The binder covers a largely hydrophobic surface of its target, made of several beta strands and the helices and loops beside them. The target is an archaeal BtuD, the ATP-binding protein of vitamin B12 import.

Target sequence: MTLPKVLILDEPTIGLDTQTRRRLWDYIKKVNESGTTIFLTTHYMDEADLVSNWIDILDHGKIIASGVPAELKNALGRDMVYIETSNDAAATEALKSLESVREVKAASQGLVVTINVDGTHLLPQIMNMLKDKGIEISSINLKKPTLDDVFVHYTGRDIRNAGAEKLHRIMPKVVR

Starting minibinder sequence: DVVEIAAEYLREGPPIFVIVAPRASESARELAREIAREFGFPEEEVRLIEVPKDDVEEVLREYLRAQ

Predicted starting complex, target first:
């Protein structure tokens, strides 16, 4: 039995547990490394993110986004920094003064800061600024966008509900 | 087209193209077949594996053992 030039895998991990899905991903990657072009369909965003070189996101049978997963996620410009401080009101004022900060919102515990740059580069700047103002940081956490966030961006709805709901928000234009 | 874009942004070698949709759908499977045909691959060089009909892990293991 020889490897085909093209392998189409339709929902190859549906119904499988996490350990089995990871093992299958390893086999898929090994077959690809052996010279086979792979087209894979999935409804799991983590699978799409982990195994793909290129992704097409479909909604209602139409391609709404295409690209390298990392680039799609980075293009959102929506890194989030979760911060708990000794003085959230003062921290909010200080954070809003930064050009790279798009929004600061209060949360049940601390602040959620949306930034328009790679948060890895901004974190030290935030920490130094707050320290200089006498504001202590008890917790800081950077969260990068996911492919789920990309889907919500283009469709206006959560992927968990996308197959069951009629979209009444702005629909993306049909991509060929 | 998708192949040309992928080749430009990916390193050399055959790619893994993923089509993601909110639910398992006939539309995603048919699109994958259409894209493969647009690349000019003859039908005999393309293999489709479908979950209820095929044991995907067993098929992939057999391909790798034949290496």
């Amino acid at each position: 039995m020889t490897l085909p030039k093209v392998l189409i895998l339709d929902e190859p991990t549906i119904g499988l547990d996490t350990q089995t899905r990871r093992r299958l991903w390893d086999y898929i990657k090994k077959v690809n490394e052996s010279g086979t072009t792979i087209f894979l369909t999935t409804h799991y965003m983590d699978e799409a993110d982990l195994v793909s070189n290129w992704i097409d996101i479909l909604d209602h049978g139409k391609i709404i986004a295409s690209g390298v997963p990392a680039e799609l996620k980075n293009a959102l410009g929506r890194d989030m920094v979760y911060i708990e401080t000794s003085n959230d009101a003062a921290a909010t004022e200080a954070l809003k003064s930064l050009e790279s900060v798009r929004e600061v919102k209060a949360a049940s515990q601390g602040l959620v800061v949306t930034i328009n740059v790679d948060g890895t580069h901004l974190l030290p700047q935030i920490m130094n600024m707050l320290k200089d103002k006498g504001i202590e940081i008890s917790s800081i956490n950077l969260k990068k966008p996911t492919l789920d966030d990309v889907f919500v961006h283009y469709t206006g709805r959560d992927i968990r509900n996308a197959g069951a709901e009629k979209l009444h928000r702005i629909m993306p234009k049909v991509v060929r | 087209d998708v192949v040309e874009i992928a080749a430009e942004y990916l390193r050399e070698g055959p790619p893994i193209f993923v089509i993601v949709a909110p639910r398992a759908s006939e539309s995603a499977r048919e699109l994958a077949r259409e894209i493969a045909r647009e690349f000019g691959f003859p039908e005999e060089e393309v293999r489709l594996i479908e979950v209820p009909k095929d044991d995907v892990e067993e098929v992939l293991r057999e391909y790798l053992r034949a290496q």

The binder's two strands pair with target strands, while its three helices rest against the surrounding surface. Every structure and outcome here is a computed prediction, with no binding measured. Each step mutates the running best, initially the starting design.

Q: In the binder's third helix, Glu62 grazes target Met1, and Leu64 lies against target Tyr27, Lys30 and Val31. Would E62Y/L64T make the complex more or less stable?

A: About equally stable, as modelled, so neither mutation is kept. Tyr62 packs against target Met1 and hydrogen-bonds to its backbone, while Thr64 loses target Val31. Gain and loss may cancel.

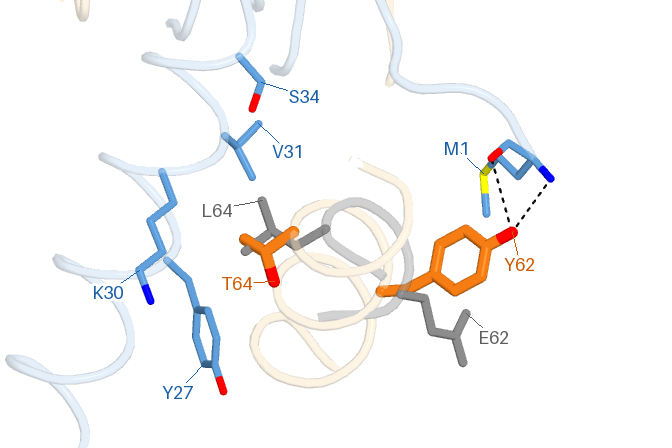
E62Y/L64T near target Met1, Tyr27, Lys30 and Val31, with old side chains gray, new ones orange and target residues blue. Throughout, dashed lines are the polar contacts of just the one model drawn; the description keeps to bonds found in a majority of the models.

Q: Binder Ile5 touches target Trp54, Leu48 touches target Ile8, Tyr63 covers the target's N-terminus, and Leu64 meets its Tyr27 helix. Is there any binding benefit from I5Y/L48A/Y63F/L64I?

A: No predicted benefit, and no harm. Tyr5 and Ala48 make little contact, Phe63 trades target Met1 for Leu7, and Ile64 keeps leucine's partners. These positions seem tolerant, and the running best stands.

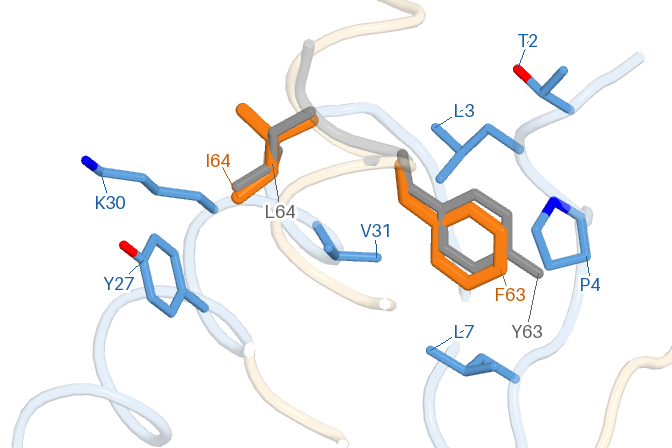
Y63F/L64I beside target Leu3, Pro4, Leu7, Tyr27 and Val31.

Q: Binder Leu60 nestles among target Tyr27, Ile28 and Val31, one turn from Leu64. Does L60F/L64I cost us any binding?

A: Yes, predicted binding is lost, and the binder cannot be placed reliably. L64I was tolerated in the previous combination, so suspicion falls on the bulky ring at 60.

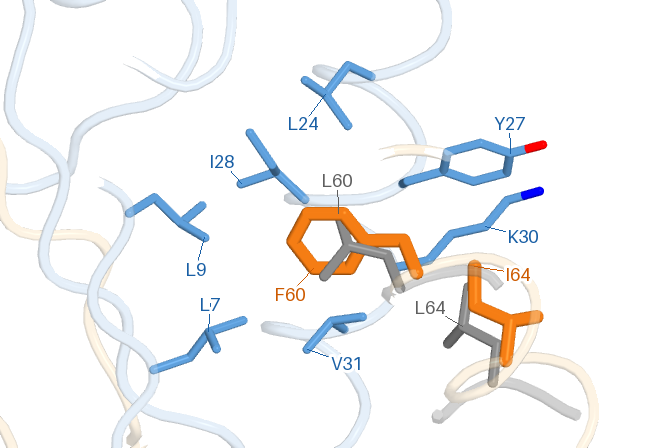
L60F/L64I with target Leu24, Tyr27, Ile28 and Val31.

Q: L48Y/L60Y replaces the binder leucines that meet the target's Ile8 and its Tyr27 helix. Would the complex be more or less stable?

A: Far less stable in the prediction, with no dependable pose. An aromatic ring may again crowd position 60, though Tyr48 could contribute.

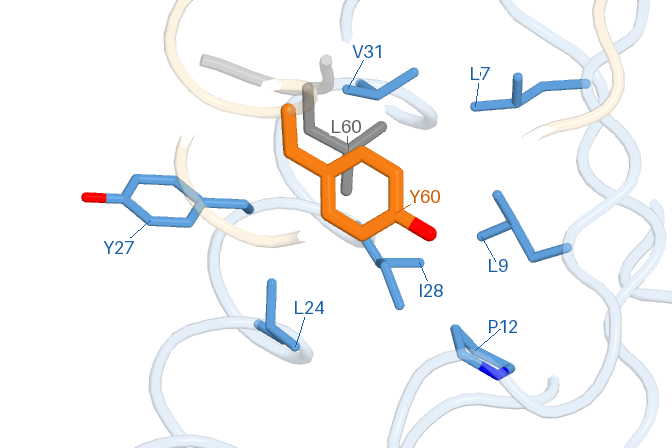
L60Y among target Leu7, Leu9, Leu24, Tyr27 and Ile28.

Q: On the binder's first strand, Ile16 contacts target Asn32, Ile38, Val51 and Ser52, while Ile19 contacts target Leu58. Any binding benefit from I16M/I19W?

A: None. The pair is a predicted liability and leaves the pose uncertain. Beta-branched isoleucine suits strands, and longer or larger replacements may fit this one poorly.

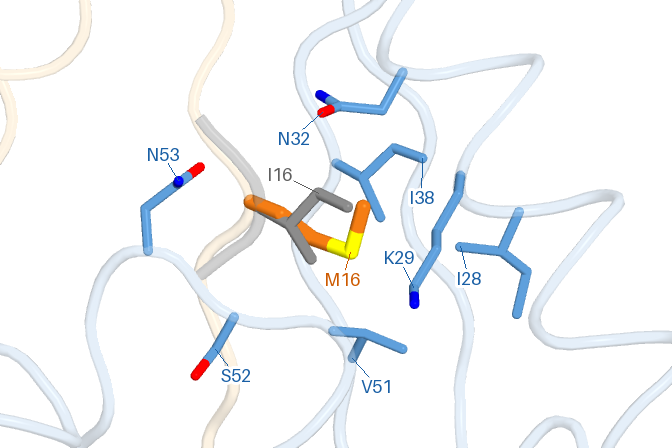
I16M near target Asn32, Ile38, Val51 and Ser52.

Q: Binder Glu45 and Glu57 form salt bridges with target Lys5 and Arg23, respectively. Does E45Q/E57D cost us anything?

A: Yes, modelled binding weakens, and no trustworthy pose emerges. Glutamine removes a charge and aspartate shortens the reach, so either bridge could suffer.

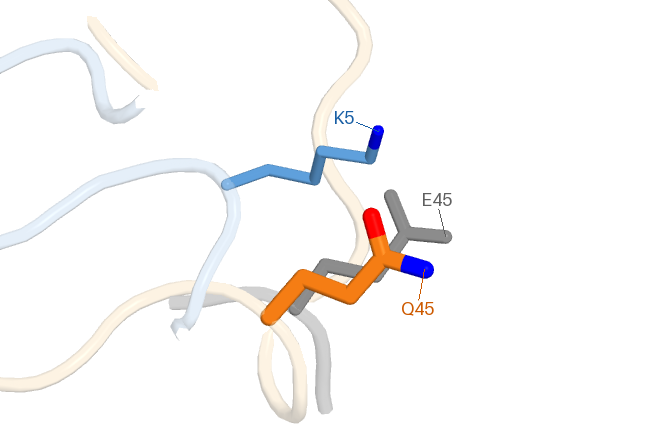
E45Q beside target Lys5.

Q: Binder Ile16 sits against target Ile38 and Val51, and loop residue Phe41 against target Lys5 and Val6. With I16N/F41Y, would the complex be more or less stable?

A: Much less stable, by prediction. The new contacts are uncertain, but polar asparagine in a partly greasy site is a plausible cause.

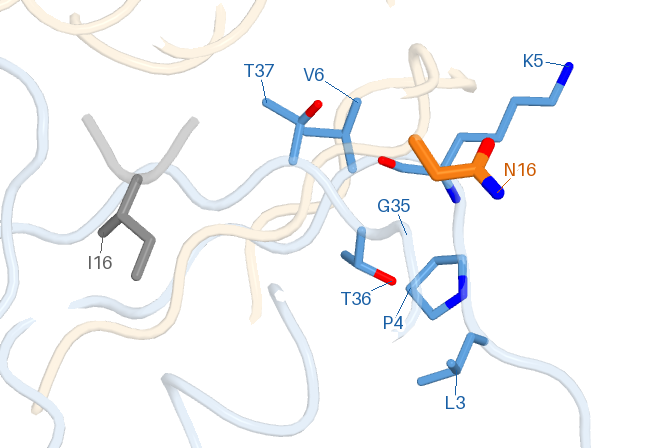
I16N, with the variant laid onto the earlier design's pose, and target Leu3 to Val6 and Gly35 to Thr37.

Q: Leu10, in the binder's first helix, touches target Asn53, and Arg61, in its third, leans on target Tyr27. Any binding benefit from L10Q/R61F?

A: Neither benefit nor harm is computed, so the starting design remains the running best. Gln10 has no steady partner, while Phe61 still meets target Tyr27, suggesting that this contact needs no charge.

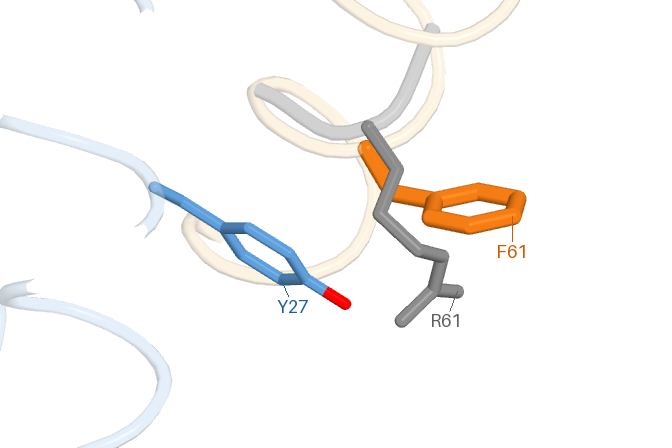
R61F against target Tyr27.

Q: Binder Tyr9 rests on target Trp54 and Val68, and Pro15, just before the first strand, on target Thr37. Does Y9R/P15G cost us any binding?

A: No, it gains predicted binding and becomes the running best. Arg9 lies against target Phe39 and Trp54 and forms a salt bridge with Asp56. Gly15 preserves the backbone hydrogen bonds to target Asn32 and Ile38. The charge pair may help, but its effect cannot be separated from glycine's flexibility.

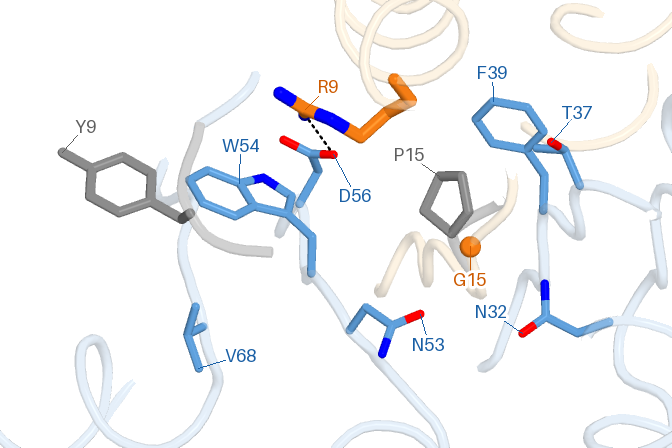
Y9R/P15G with target Asn32, Thr37, Phe39, Trp54 and Asp56.

Q: Binder loop residue Asp55 has no steady target contact, and Glu62 now rests on target Met1. Would D55A/E62A make the complex more or less stable?

A: Less stable, as modelled. Ala55 also lacks a partner, and Ala62 scarcely reaches target Met1. Lost packing or charge may matter, but the contacts explain little.

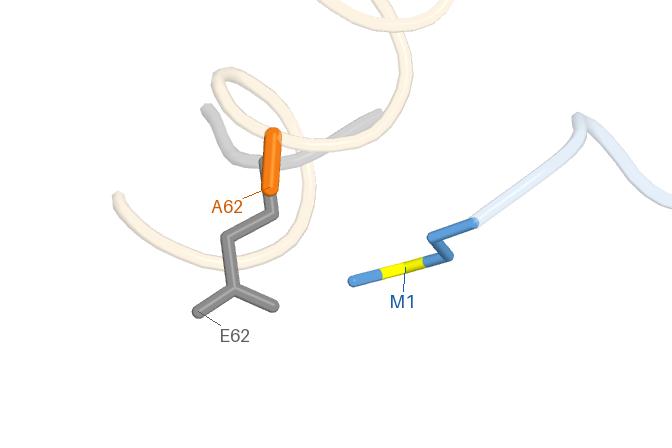
E62A beside target Met1.

Q: Binder Val51, just past the second strand, touches target Pro12 and Ile14, while Arg61 touches target Tyr27. Any binding benefit from V51G/R61L?

A: Yes, a large predicted benefit, and both mutations carry forward. Gly51 makes a backbone hydrogen bond with target Asp10, binder Pro52 picks up target Ile14, and Leu61 retains target Tyr27. Replacing valine may let the strand pairing extend, although Leu61 could share the credit.

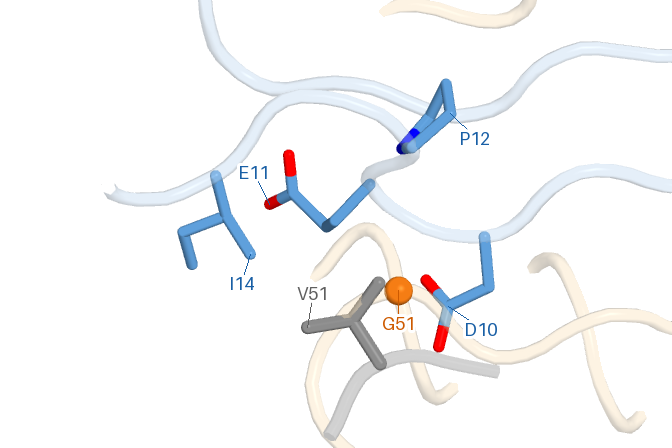
V51G near target Asp10, Glu11, Pro12 and Ile14.

Q: In the binder's strands, Phe17 contacts target Thr37, Phe39 and Trp54, and Arg47 contacts target Pro4 and Leu7. Does F17N/R47V cost us anything?

A: Yes, binding is expected to drop. Val47 keeps arginine's contacts. Asn17 hydrogen-bonds to the backbone of target Ile38 but gives up Thr37 and Trp54, and binder Arg9 loses its salt bridge. The missing aromatic packing is the likelier cause.

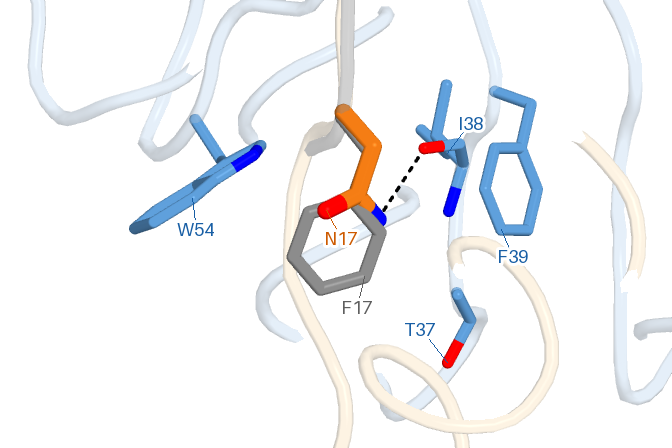
F17N among target Thr37, Ile38, Phe39 and Trp54.

Q: Binder Ala21 pairs with the backbone of target Thr42, Phe41 and Arg47 cover target Pro4 to Leu7, and Pro52 touches target Ile14. Would A21G/F41W/R47V/P52E leave the complex more or less stable?

A: More stable in the prediction, making this the running best. The mutated residues keep their partners, while the binder's first helix gains contacts with target Val6, Thr37 and Phe39. That helix may settle better, but no single mutation can be credited.

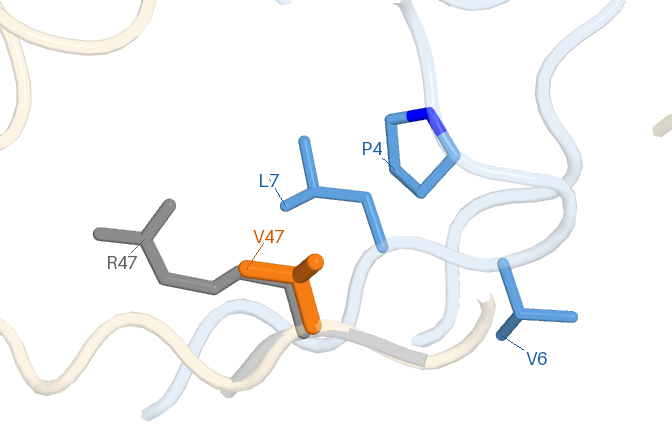
R47V beside target Pro4, Val6 and Leu7.

Q: Binder Ile16 still occupies the site by target Ile38 and Val51, and Leu60 touches target Tyr27. Any binding benefit from I16P/L60N?

A: None. It is a severe predicted liability. Pro16 loses target Lys29 and Ser52, the neighboring backbone bonds rearrange, and Asn60 shifts to target Leu24. Proline lacks a backbone NH and may distort the strand, while asparagine probably suits its nonpolar surroundings poorly.

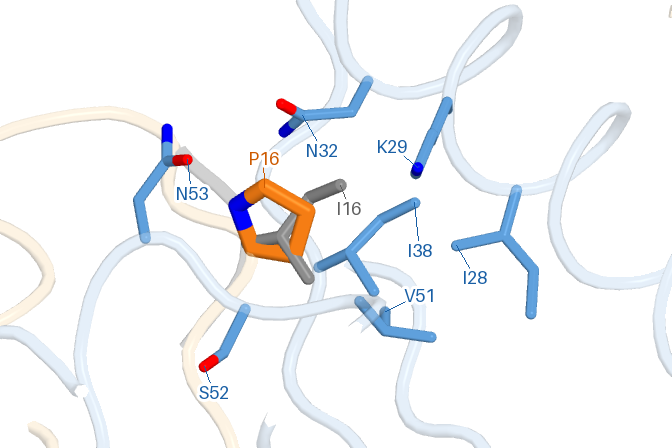
I16P near target Asn32, Ile38, Val51 and Asn53.

Q: Binder Glu50 lies near the like-charged target Asp10, and Val56, in the third helix, rests on target Pro12. Does E50K/V56S cost us any binding?

A: Yes, a great deal of modelled binding is lost. Lys50 touches target Asp10 without a salt bridge, and Ser56 only brushes the target's Pro12 loop. Lost hydrophobic packing may outweigh any relief from repulsion.

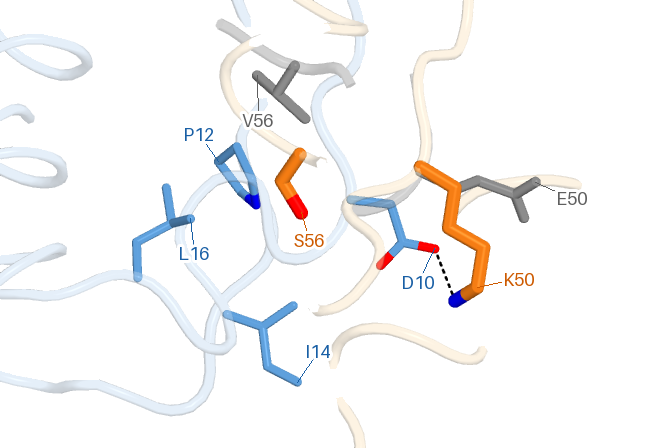
E50K/V56S with target Asp10, Pro12, Ile14 and Leu16.

Q: Binder Pro14 skims target Asn32, Gly35 and Thr37, and Ile16 nestles against target Ile38 and Val51. With P14L/I16H, would the complex be more or less stable?

A: Less stable, as computed, even though Leu14 reaches target Trp54 and His16 hydrogen-bonds to the backbone of target Val51. Every replacement of Ile16 so far accompanies a decline, suggesting that its shape matters, though none comes alone.

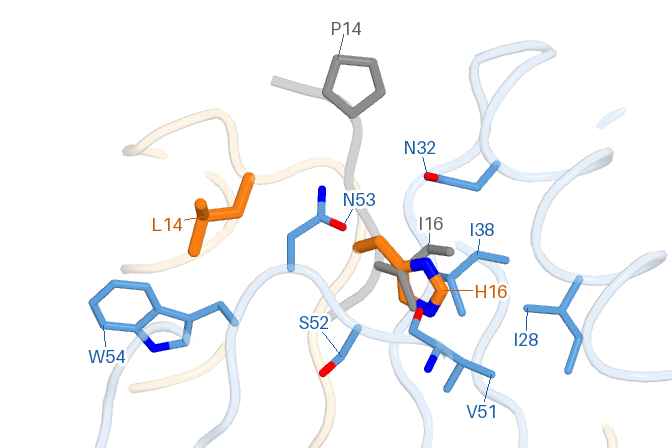
P14L/I16H beside target Asn32, Ile38, Val51 and Trp54.

Q: Binder Ser25, in the second helix, hydrogen-bonds to target Asp10, as does the backbone of Gly51. Any binding benefit from S25H/G51H?

A: No predicted benefit and no harm, so neither is kept. His25 loses its hydrogen bond, while His51 retains the backbone pairing and touches target Ile14. That pairing appears to matter more than glycine itself.

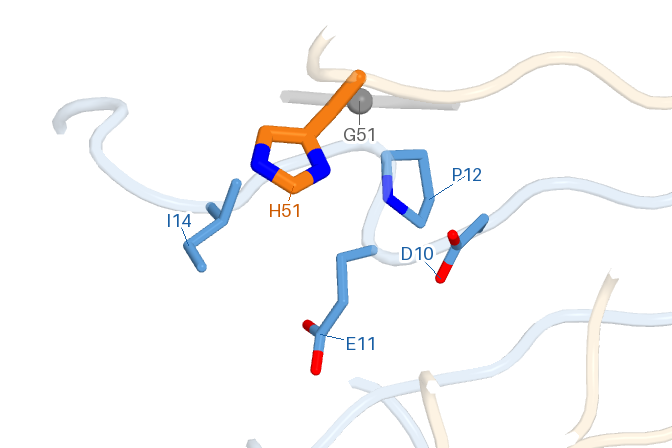
G51H near target Asp10, Glu11, Pro12 and Ile14.

The overall best carries Y9R/P15G/A21G/F41W/R47V/V51G/P52E/R61L. It is predicted to bind far better than the start, with a confidently modelled interface.

Final sequence: DVVEIAAERLREGPGIFVIVGPRASESARELAREIAREFGWPEEEVVLIEGEKDDVEEVLLEYLRAQ

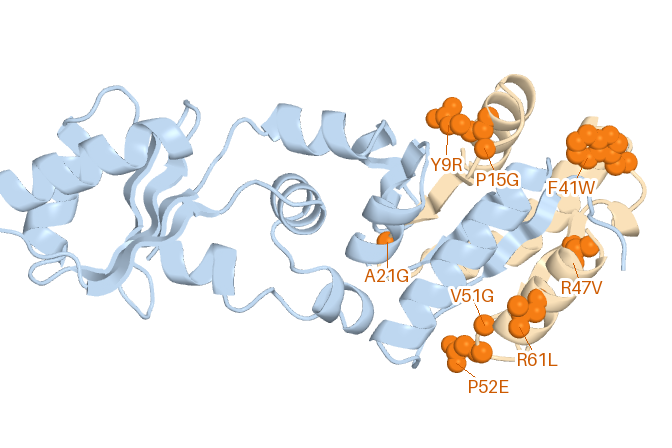
The final complex, with the target pale blue, the binder pale orange and side chains that differ from the start as orange spheres.

The predictions favor a binder built around backbone pairing. Binder residues 15 to 21 run between the target's Ile38 to Thr42 and Asn53 to Leu58 segments, and residues 45 to 51 follow target Lys5 to Asp10, ideally with a backbone bond from position 51. Hydrophobic side chains support this frame: isoleucine at 16, an aromatic ring at 17, valine at 56 and leucine at 60. The favored designs also pair binder Arg9 with target Asp56 and keep Glu45 and Glu57 near target Lys5 and Arg23, while binder positions 61, 63 and 64 allow some variety.

Because the mutations come in groups, these preferences are inferences. They argue against replacing binder Ile16, putting rings or asparagine at 60, trading the packing at 17 or 56 for small polar side chains, and trimming Asp55 and Glu62 together to alanine.